Substitutions in a Nanobody Bound to the MAGI2 PDZ Domain

The surface considered here belongs to a PDZ domain of human MAGI2 (membrane-associated guanylate kinase, WW and PDZ domain-containing protein 2). PDZ domains typically hold the C-terminal tails of partner proteins in a groove between a strand and a helix. The binder was a nanobody, a single antibody domain that contacts its target through three loops, CDR1 to CDR3. Both the structures and the effects described below were computed, not measured by experiment.

Target sequence: STTLKKSNMGFGFTIIGGDEPDEFLQVKSVIPDGPAAQDGKMETGDVIVYINEVCVLGHTHADVVKLFQSVPIGQSVNLVLCRGY

Starting binder sequence: QVQLVESGGGSVQAGGSLRLSCAASGSVDDLDSMGWYRQAPGKQRELVAAINFFGRLRYADFVKGRFTISRDNAKNTVYLQMNSLKPEDTAVYYCKARESYRAGSYRREDYWGQGTQVTVSS

Here is the predicted structure of the unmutated complex.
């Protein structure tokens, strides 16, 4: 897992997925010099399993936007990632 | 902002083949999926095929293995190989690209090409 602090530019990574019921949310890129890059744990292809205490497997793009938007700038989010599939 | 340019459309007799291309330019590093939609006169635009950044494929049921989508990430170009074409495949074919979602932002954008006509005569 990892903990990222929200900046005025977000969490420093991009994701894809959540467009179909069986589509997982995966990290596409880690933005250089952003929170995720500074943390150093996130990699392209990682599947996002939890956002804080919420299991997001099977969740939609809209659900995920709400979860990340609810975090104020300067506050952190805890992520659980799955790798190696 | 992303620009999409389609090519490869045209007229063909039933049973024939066409290969569509769509090249993306501009802010292409943010793109997730690319794909093809079509719209016949008097109908709604419908999905034909899509491929995401990691290669996950989607095809509409009417494709039934006749069309193959592929993607060259180095060129930011998506292709649609259309075989065994039928008159009901006649439509304007539109390229679509969708941004990846930047975590913490509001939403992602969709981009559309201008469309290329495909006409299949019997």
């Amino acid at each position: 897992s990892t903990t990222l602090k929200k900046s005025n530019m977000g969490f420093g990574f991009t994701i894809i997925g959540g467009d179909e019921p069986d589509e997982f949310l995966q990290v596409k890129s880690v933005i250089p010099d952003g929170p995720a890059a500074q943390d150093g744990k996130m990699e392209t292809g990682d599947v996002i399993v939890y956002i804080n205490e919420v299991c997001v497997l099977g969740h939609t793009h809209a659900d995920v936007v709400k979860l990340f938007q609810s975090v104020p700038i300067g506050q952190s989010v805890n992520l659980v990632l799955c790798r190696g599939y | 902002q992303v620009q999409l340019v389609e090519s490869g459309g045209g007229s063909v007799q039933a049973g024939g083949s066409l290969r569509l291309s769509c090249a993306a330019s501009g802010s292409v590093d943010d793109l997730d999926s690319m794909g093809w939609y079509r719209q016949a006169p008097g109908k709604q635009r419908e999905l034909v095929a899509a491929i995401n950044f990691f290669g996950r494929l989607r095809y509409a049921d009417f494709v039934k293995g006749r069309f193959t989508i592929s993607r060259d990430n180095a060129k930011n170009t998506v292709y649609l190989q259309m075989n065994s074409l039928k008159p009901e495949d006649t439509a304007v074919y539109y390229c679509k690209a969708r941004e990846s979602y930047r975590a913490g932002s509001y939403r992602r954008e969709d981009y559309w090409g201008q469309g290329t006509q495909v006409t299949v005569s019997s």

Residues are numbered sequentially along each chain, not by an antibody scheme. The covered surface combined greasy and charged areas. Target residues F11, F13, I15, V65 and F68 offered nonpolar contacts, H61 and Q69 added polar groups on helices, and D19, E20, D22 and E23 formed an acidic stretch in the loops. In the starting model, CDR3 of the binder supplied Y101 against I15, H61 and V65, A103 against F11, F13 and F68, and R98 and R108 in salt bridges with D19. CDR2 supplied F54 against I16, Q26, T44 and G45, while its R56 and R58 paired with D22 and E20. CDR1 lay near K28 and I16. Each design below was compared with the incumbent, the best design up to that point.

1. The first design carried R102G in CDR3. In the starting binder, which was the first incumbent, R102 rested against the target's T14 and I31. Modeling suggested that, upon R102G, the binder lost affinity for the target. The incumbent was therefore kept. The model gave no reliable placement for G102, so its new contacts could not be read. Glycine has no side chain with which to replace the arginine's contacts, which may account for the loss.

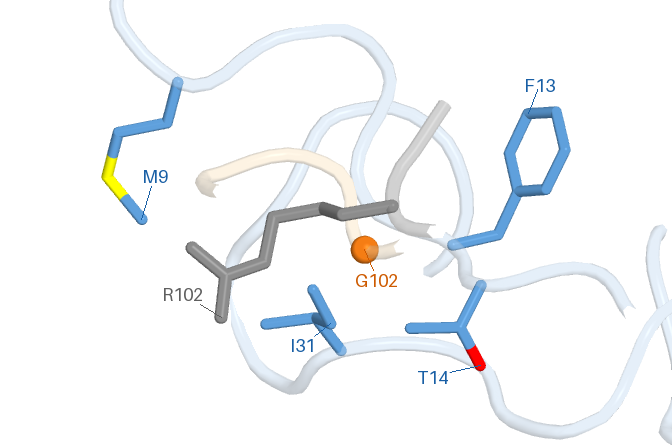
Close-up of R102G near target residues M9, F13, T14 and I31, with the old side chain in gray, the new one in orange and the target's residues in blue. These views use one predicted model apiece and draw its polar contacts as dashes; the text follows the consensus of the predictions, so the two can differ.

2. The second design carried Y101F, also in CDR3. Y101 lay against the target's I15, H61 and V65, and its backbone hydrogen-bonded to the backbone of I15. The computed effect of Y101F on target engagement was a reduction relative to the incumbent, which stayed in place. The position of F101 was not predicted with confidence. Phenylalanine keeps the aromatic ring and loses only the hydroxyl, so the polar group of tyrosine may have been useful here, although the listed contacts do not show how.

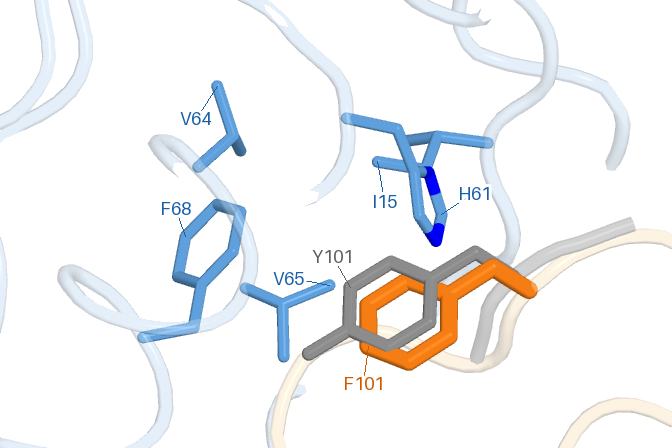
Close-up of Y101F near target residues I15, H61, V64, V65 and F68.

3. The third design combined D29W + N52V + G104L, one substitution in each CDR. The backbone of D29 hydrogen-bonded to the target's K28, N52 made only slight contact with I16 and E23, and the backbone of G104 hydrogen-bonded to Q69. With all three in place, the binder was predicted to underperform the incumbent by a wide margin, and none was carried forward. None of the new residues could be placed dependably. Because the substitutions arrived together, this design alone could not show which was responsible.

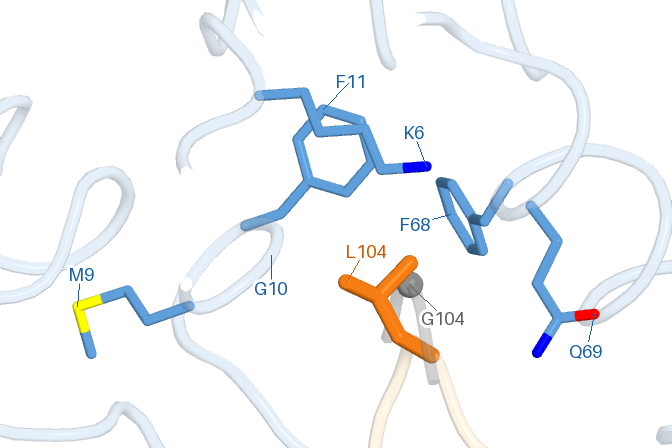
Close-up of G104L, one of the three substitutions in this design, near target residues K6, M9, G10, F11, F68 and Q69.

4. The fourth design carried R107D, a reversal of charge in CDR3. R107 had no lasting contact with the target. Modeling suggested that, upon R107D, the binder gained affinity for the target, and by a large amount. This design became the incumbent. D107 now lay against the target's H61 and hydrogen-bonded to it, and the neighboring R108 also gained a hydrogen bond to H61. A103 lost its contact with F11. A likely reason for the gain is that a short, polar, acidic side chain suited the space beside H61 better than a long basic one.

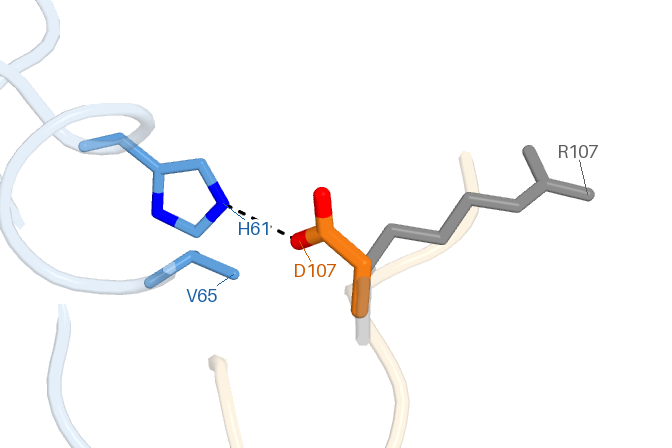
Close-up of R107D near target residues H61 and V65.

5. The fifth design carried G104N. In the incumbent, G104 lightly touched the target's K6, G10, F11 and F68. The computed effect of G104N on target engagement was a reduction relative to the incumbent, which was retained. The backbone of N104 hydrogen-bonded to Q69, and Y101 gained contact with I16 and a hydrogen bond to the backbone of G17, while Y106 reached A62. Against these gains, R102 lost T14, A103 lost its backbone hydrogen bond with F11, and D107 lost its hydrogen bond to H61. The added bulk at position 104 may have disturbed its surroundings.

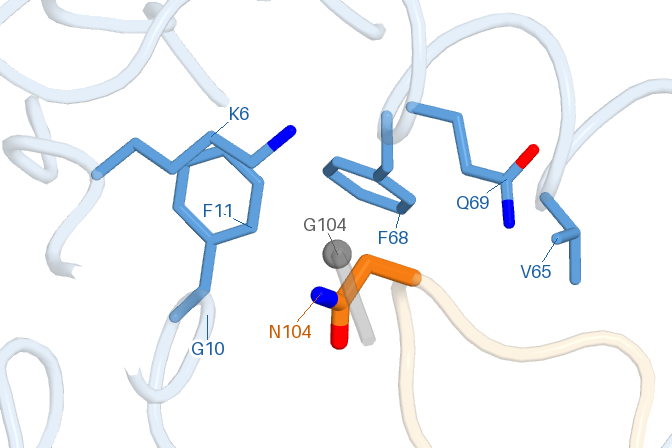
Close-up of G104N near target residues K6, G10, F11, V65, F68 and Q69.

6. The sixth design combined L31F + R56G + G104H. L31 only grazed the target's K28, R56 formed a salt bridge with D22 and lay against E23, and G104 had the same light contacts as before. With these substitutions in place, the binder was predicted to underperform the incumbent severely, and the incumbent stood. The model was unsure where any of the three new residues sat. R56G removed a positive charge facing an acidic residue, and G104H added bulk, but their separate costs could not be told apart.

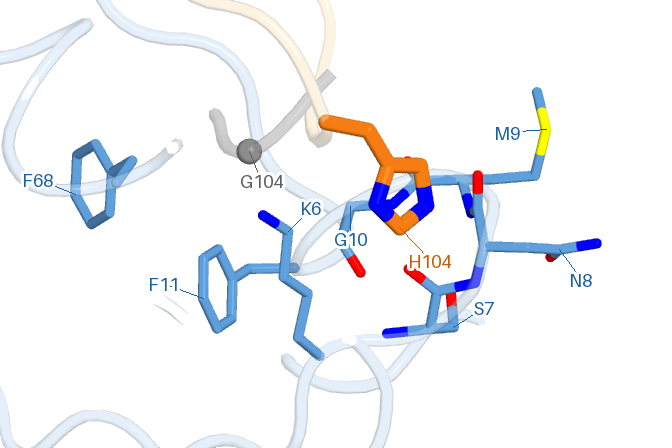
Close-up of G104H, one of the three substitutions in this design, laid onto the earlier design's pose near target residues K6, S7, N8, M9, G10, F11 and F68.

7. The seventh design carried D32G in CDR1. D32 lay against the target's I16, but its negative charge also sat close to that of D19. Modeling suggested that, upon D32G, the binder gained affinity for the target. This design became the new incumbent, now carrying R107D + D32G. G32 kept only a light touch on I16, while N52 in CDR2 came to rest against the same residue. Relief of the repulsion between two acidic residues is a plausible reason for the improvement.

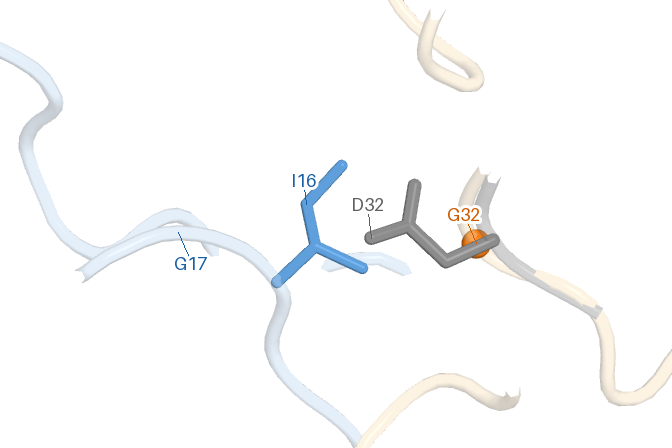
Close-up of D32G near target residues I16 and G17.

8. The eighth design combined F54I + G104Q + S105N. F54 lay against the target's I16, Q26, T44 and G45, G104 made light contacts with K6, G10, F11 and F68, and the backbone of S105 hydrogen-bonded to Q69. The computed effect of the combination on target engagement was a large reduction relative to the incumbent, which was kept. No trustworthy positions emerged for the new residues. The design replaced an aromatic ring with a smaller side chain and enlarged two CDR3 residues, and the share of each in the loss remained unknown.

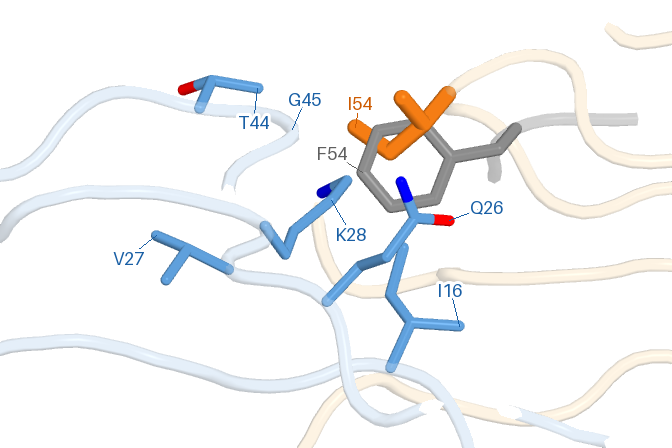
Close-up of F54I, one of the three substitutions in this design, near target residues I16, Q26, V27, K28, T44 and G45.

9. The ninth design carried D30S in CDR1. D30 came only lightly into contact with the target's K28. With D30S in place, the binder was predicted to match the incumbent, so the incumbent did not change. S30 made the same light contact with K28. The negative charge of D30 had formed no salt bridge with that lysine, which probably explains why its removal mattered so little.

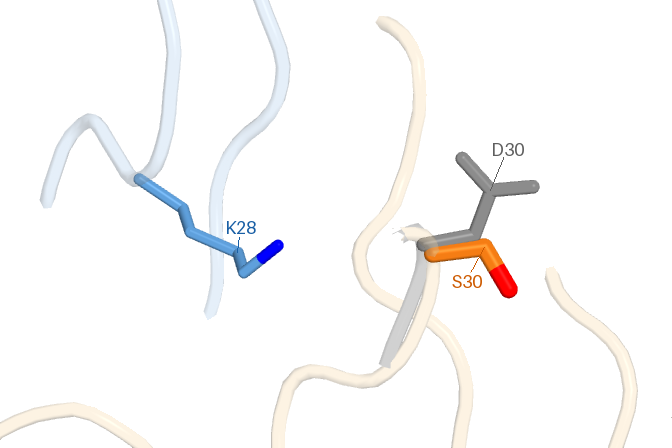
Close-up of D30S near target residue K28.

10. The tenth design carried D107R, which restored the arginine of the starting binder in the improved background. D107 hydrogen-bonded to the target's H61 and lay against it. Modeling suggested that, upon D107R, the binder lost affinity for the target, and D107 was retained. R107 again found no lasting contact. Elsewhere, A103 regained F11, the backbone of G104 hydrogen-bonded to Q69, and Y106 touched Q69, but these gains did not make up the difference. The result agreed with the earlier inference that a short acidic residue suits this position.

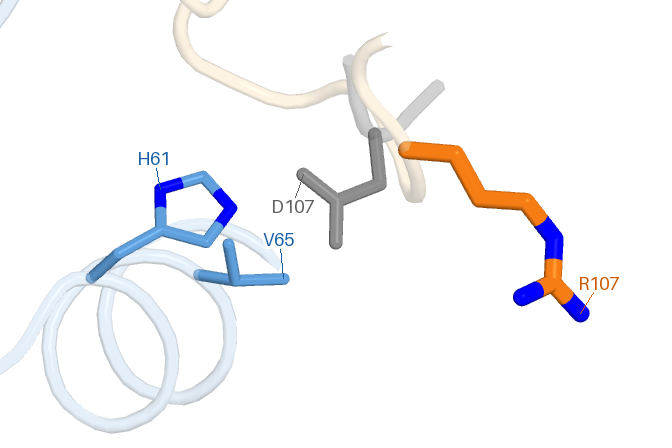
Close-up of D107R near target residues H61 and V65.

11. The eleventh design carried G104L, this time alone. G104 still had its light contacts with the target's K6, G10, F11 and F68. The computed effect of G104L on target engagement was a large reduction relative to the incumbent, which remained. L104 had no well-defined position in the model. Here the loss could be assigned to one substitution, and the likely reason is size: the spot occupied by glycine seems to have little room for a bulky side chain.

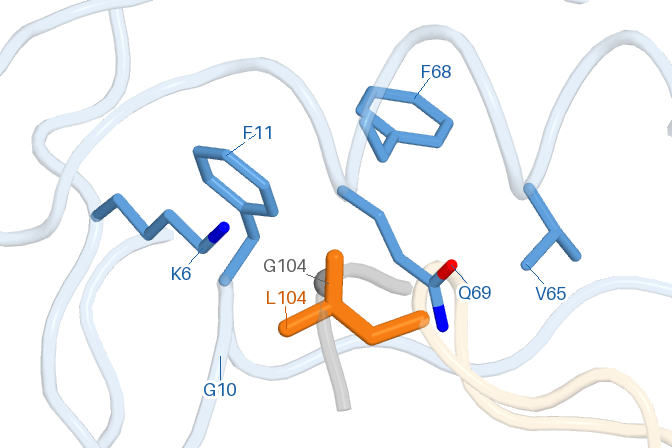
Close-up of G104L near target residues K6, G10, F11, V65, F68 and Q69.

12. The twelfth design combined M34E + S100A + S105G. M34 had no lasting contact with the target, S100 lay against K28, and the backbone of S105 hydrogen-bonded to Q69. With the three in place, the binder was predicted to outperform the incumbent, and all three were carried forward. E34 still did not engage the target, A100 kept its contact with K28, and the backbone of G105 kept its hydrogen bond to Q69. Elsewhere, A103 regained F11 and D107 reached V65, while R102 lost T14. The direct contacts of the changed residues did not explain the gain, and no single substitution can be credited.

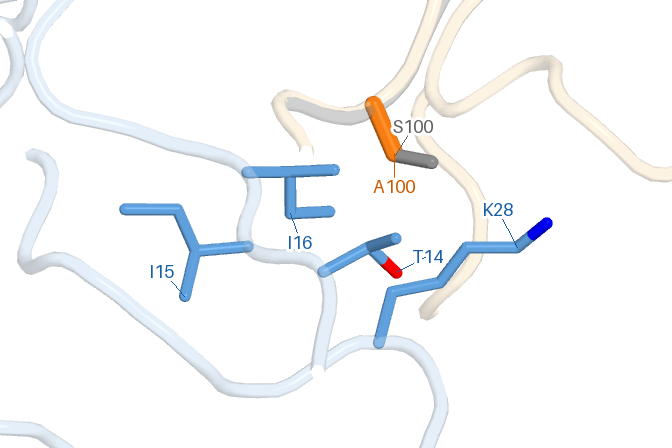
Close-up of S100A, one of the three substitutions in this design, near target residues T14, I15, I16 and K28.

13. The thirteenth design carried Y101K. Y101 still lay against the target's I15, H61 and V65, with its backbone bonded to that of I15. Modeling suggested that, upon Y101K, the binder lost much of its affinity for the target, so the incumbent held. K101 kept all of these contacts, and R102 regained T14, but D107 lost both its hydrogen bond to H61 and its contact with V65. A charged, non-aromatic side chain is probably a poorer partner than tyrosine for the nonpolar I15 and V65.

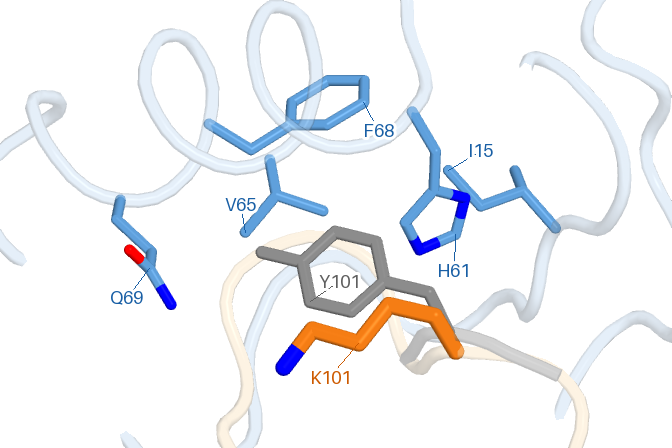
Close-up of Y101K near target residues I15, H61, V65, F68 and Q69.

14. The fourteenth design carried R108Q. R108 formed a salt bridge with the target's D19, and it also lay against H61 and hydrogen-bonded to it. The computed effect of R108Q on target engagement was a large reduction relative to the incumbent, which was left unaltered. Q108 preserved both interactions with H61 but not the salt bridge, and D107 lost its contact with V65. Glutamine is polar but uncharged, so the missing positive charge opposite D19 is the likeliest cause.

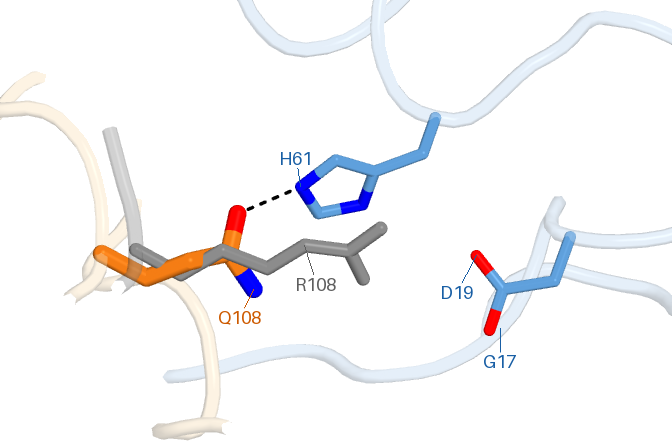
Close-up of R108Q near target residues G17, D19 and H61.

15. The fifteenth design carried R102A. In the incumbent, R102 rested against the target's I31 alone. With R102A in place, the binder was predicted to match the incumbent, which was not replaced. A102 brushed against F13 and T14. The arginine's long, charged side chain therefore seemed dispensable in this background. The earlier loss with R102G may reflect the complete absence of a side chain in glycine, or the different background in which it was tried.

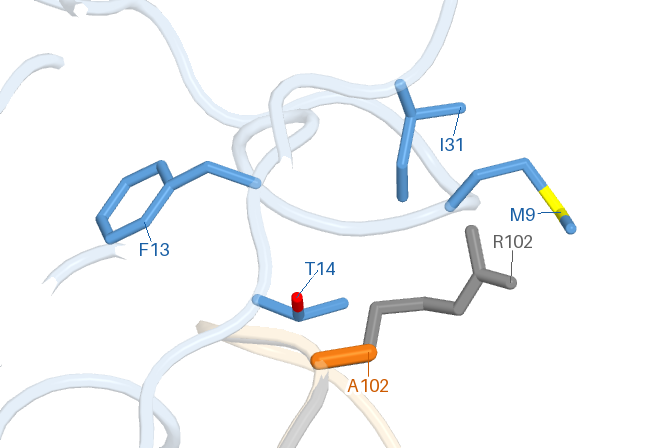
Close-up of R102A near target residues M9, F13, T14 and I31.

16. The sixteenth design combined G32D + R56K + G104H. G32 touched the target's I16 lightly, R56 formed its salt bridge with D22 and lay against E23, and the backbone of G104 hydrogen-bonded to K6. Modeling suggested that, upon this combination, the binder lost a great deal of affinity for the target, and the incumbent was unchanged. D32 lay against I16 but again brought its charge close to D19. K56 made only slight contact with D22, and H104 only slight contact with K6, M9 and G10. R102 exchanged I31 for T14, and D107 lost V65. Each substitution had a plausible cost, but the design did not separate them.

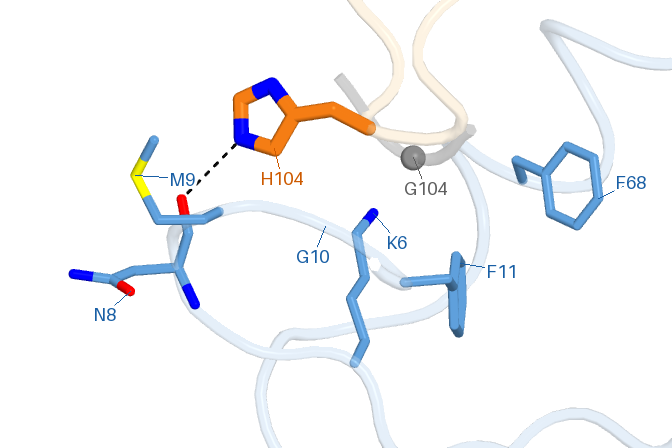
Close-up of G104H, one of the three substitutions in this design, near target residues K6, N8, M9, G10, F11 and F68.

The best design overall was the twelfth, which carried D32G + M34E + S100A + S105G + R107D and was predicted to be far better than the starting binder.

Best binder sequence: QVQLVESGGGSVQAGGSLRLSCAASGSVDDLGSEGWYRQAPGKQRELVAAINFFGRLRYADFVKGRFTISRDNAKNTVYLQMNSLKPEDTAVYYCKAREAYRAGGYDREDYWGQGTQVTVSS

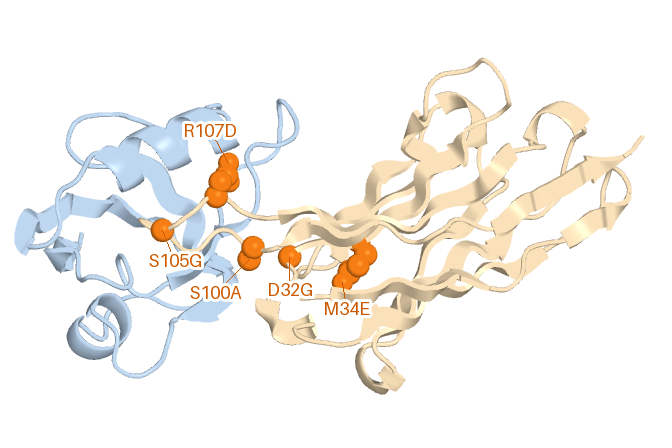
The whole complex of the best design, with the target in pale blue, the binder in pale orange and the side chains that differ from the starting binder shown as orange spheres.

Taken together, the predictions favored a binder whose CDR3 carried most of the tested interface. Position 101 called for tyrosine against I15, H61 and V65, since both phenylalanine and lysine were predicted to be worse. Position 108 called for a positive charge opposite D19, and position 107 for a short acidic residue beside H61. Position 104 favored glycine: asparagine and leucine each cost affinity alone, and histidine and glutamine appeared only in combinations that fared badly. Position 102 was more forgiving, at least toward alanine.

In CDR1, the predictions favored keeping negative charge away from D19, as D32G showed, while position 30 accepted either aspartate or serine. In CDR2, an aromatic residue at position 54 against I16 and arginine at position 56 opposite D22 and E23 looked valuable, but they were changed only alongside other residues, so their importance remains an inference. The same caution applies to M34E, S100A and S105G, which helped as a group. Overall, the predictions favored basic side chains facing the acidic loop residues and tyrosine over the nonpolar groove, and they counseled against bulk at position 104, acidic residues near D19 and loss of the charge at position 108.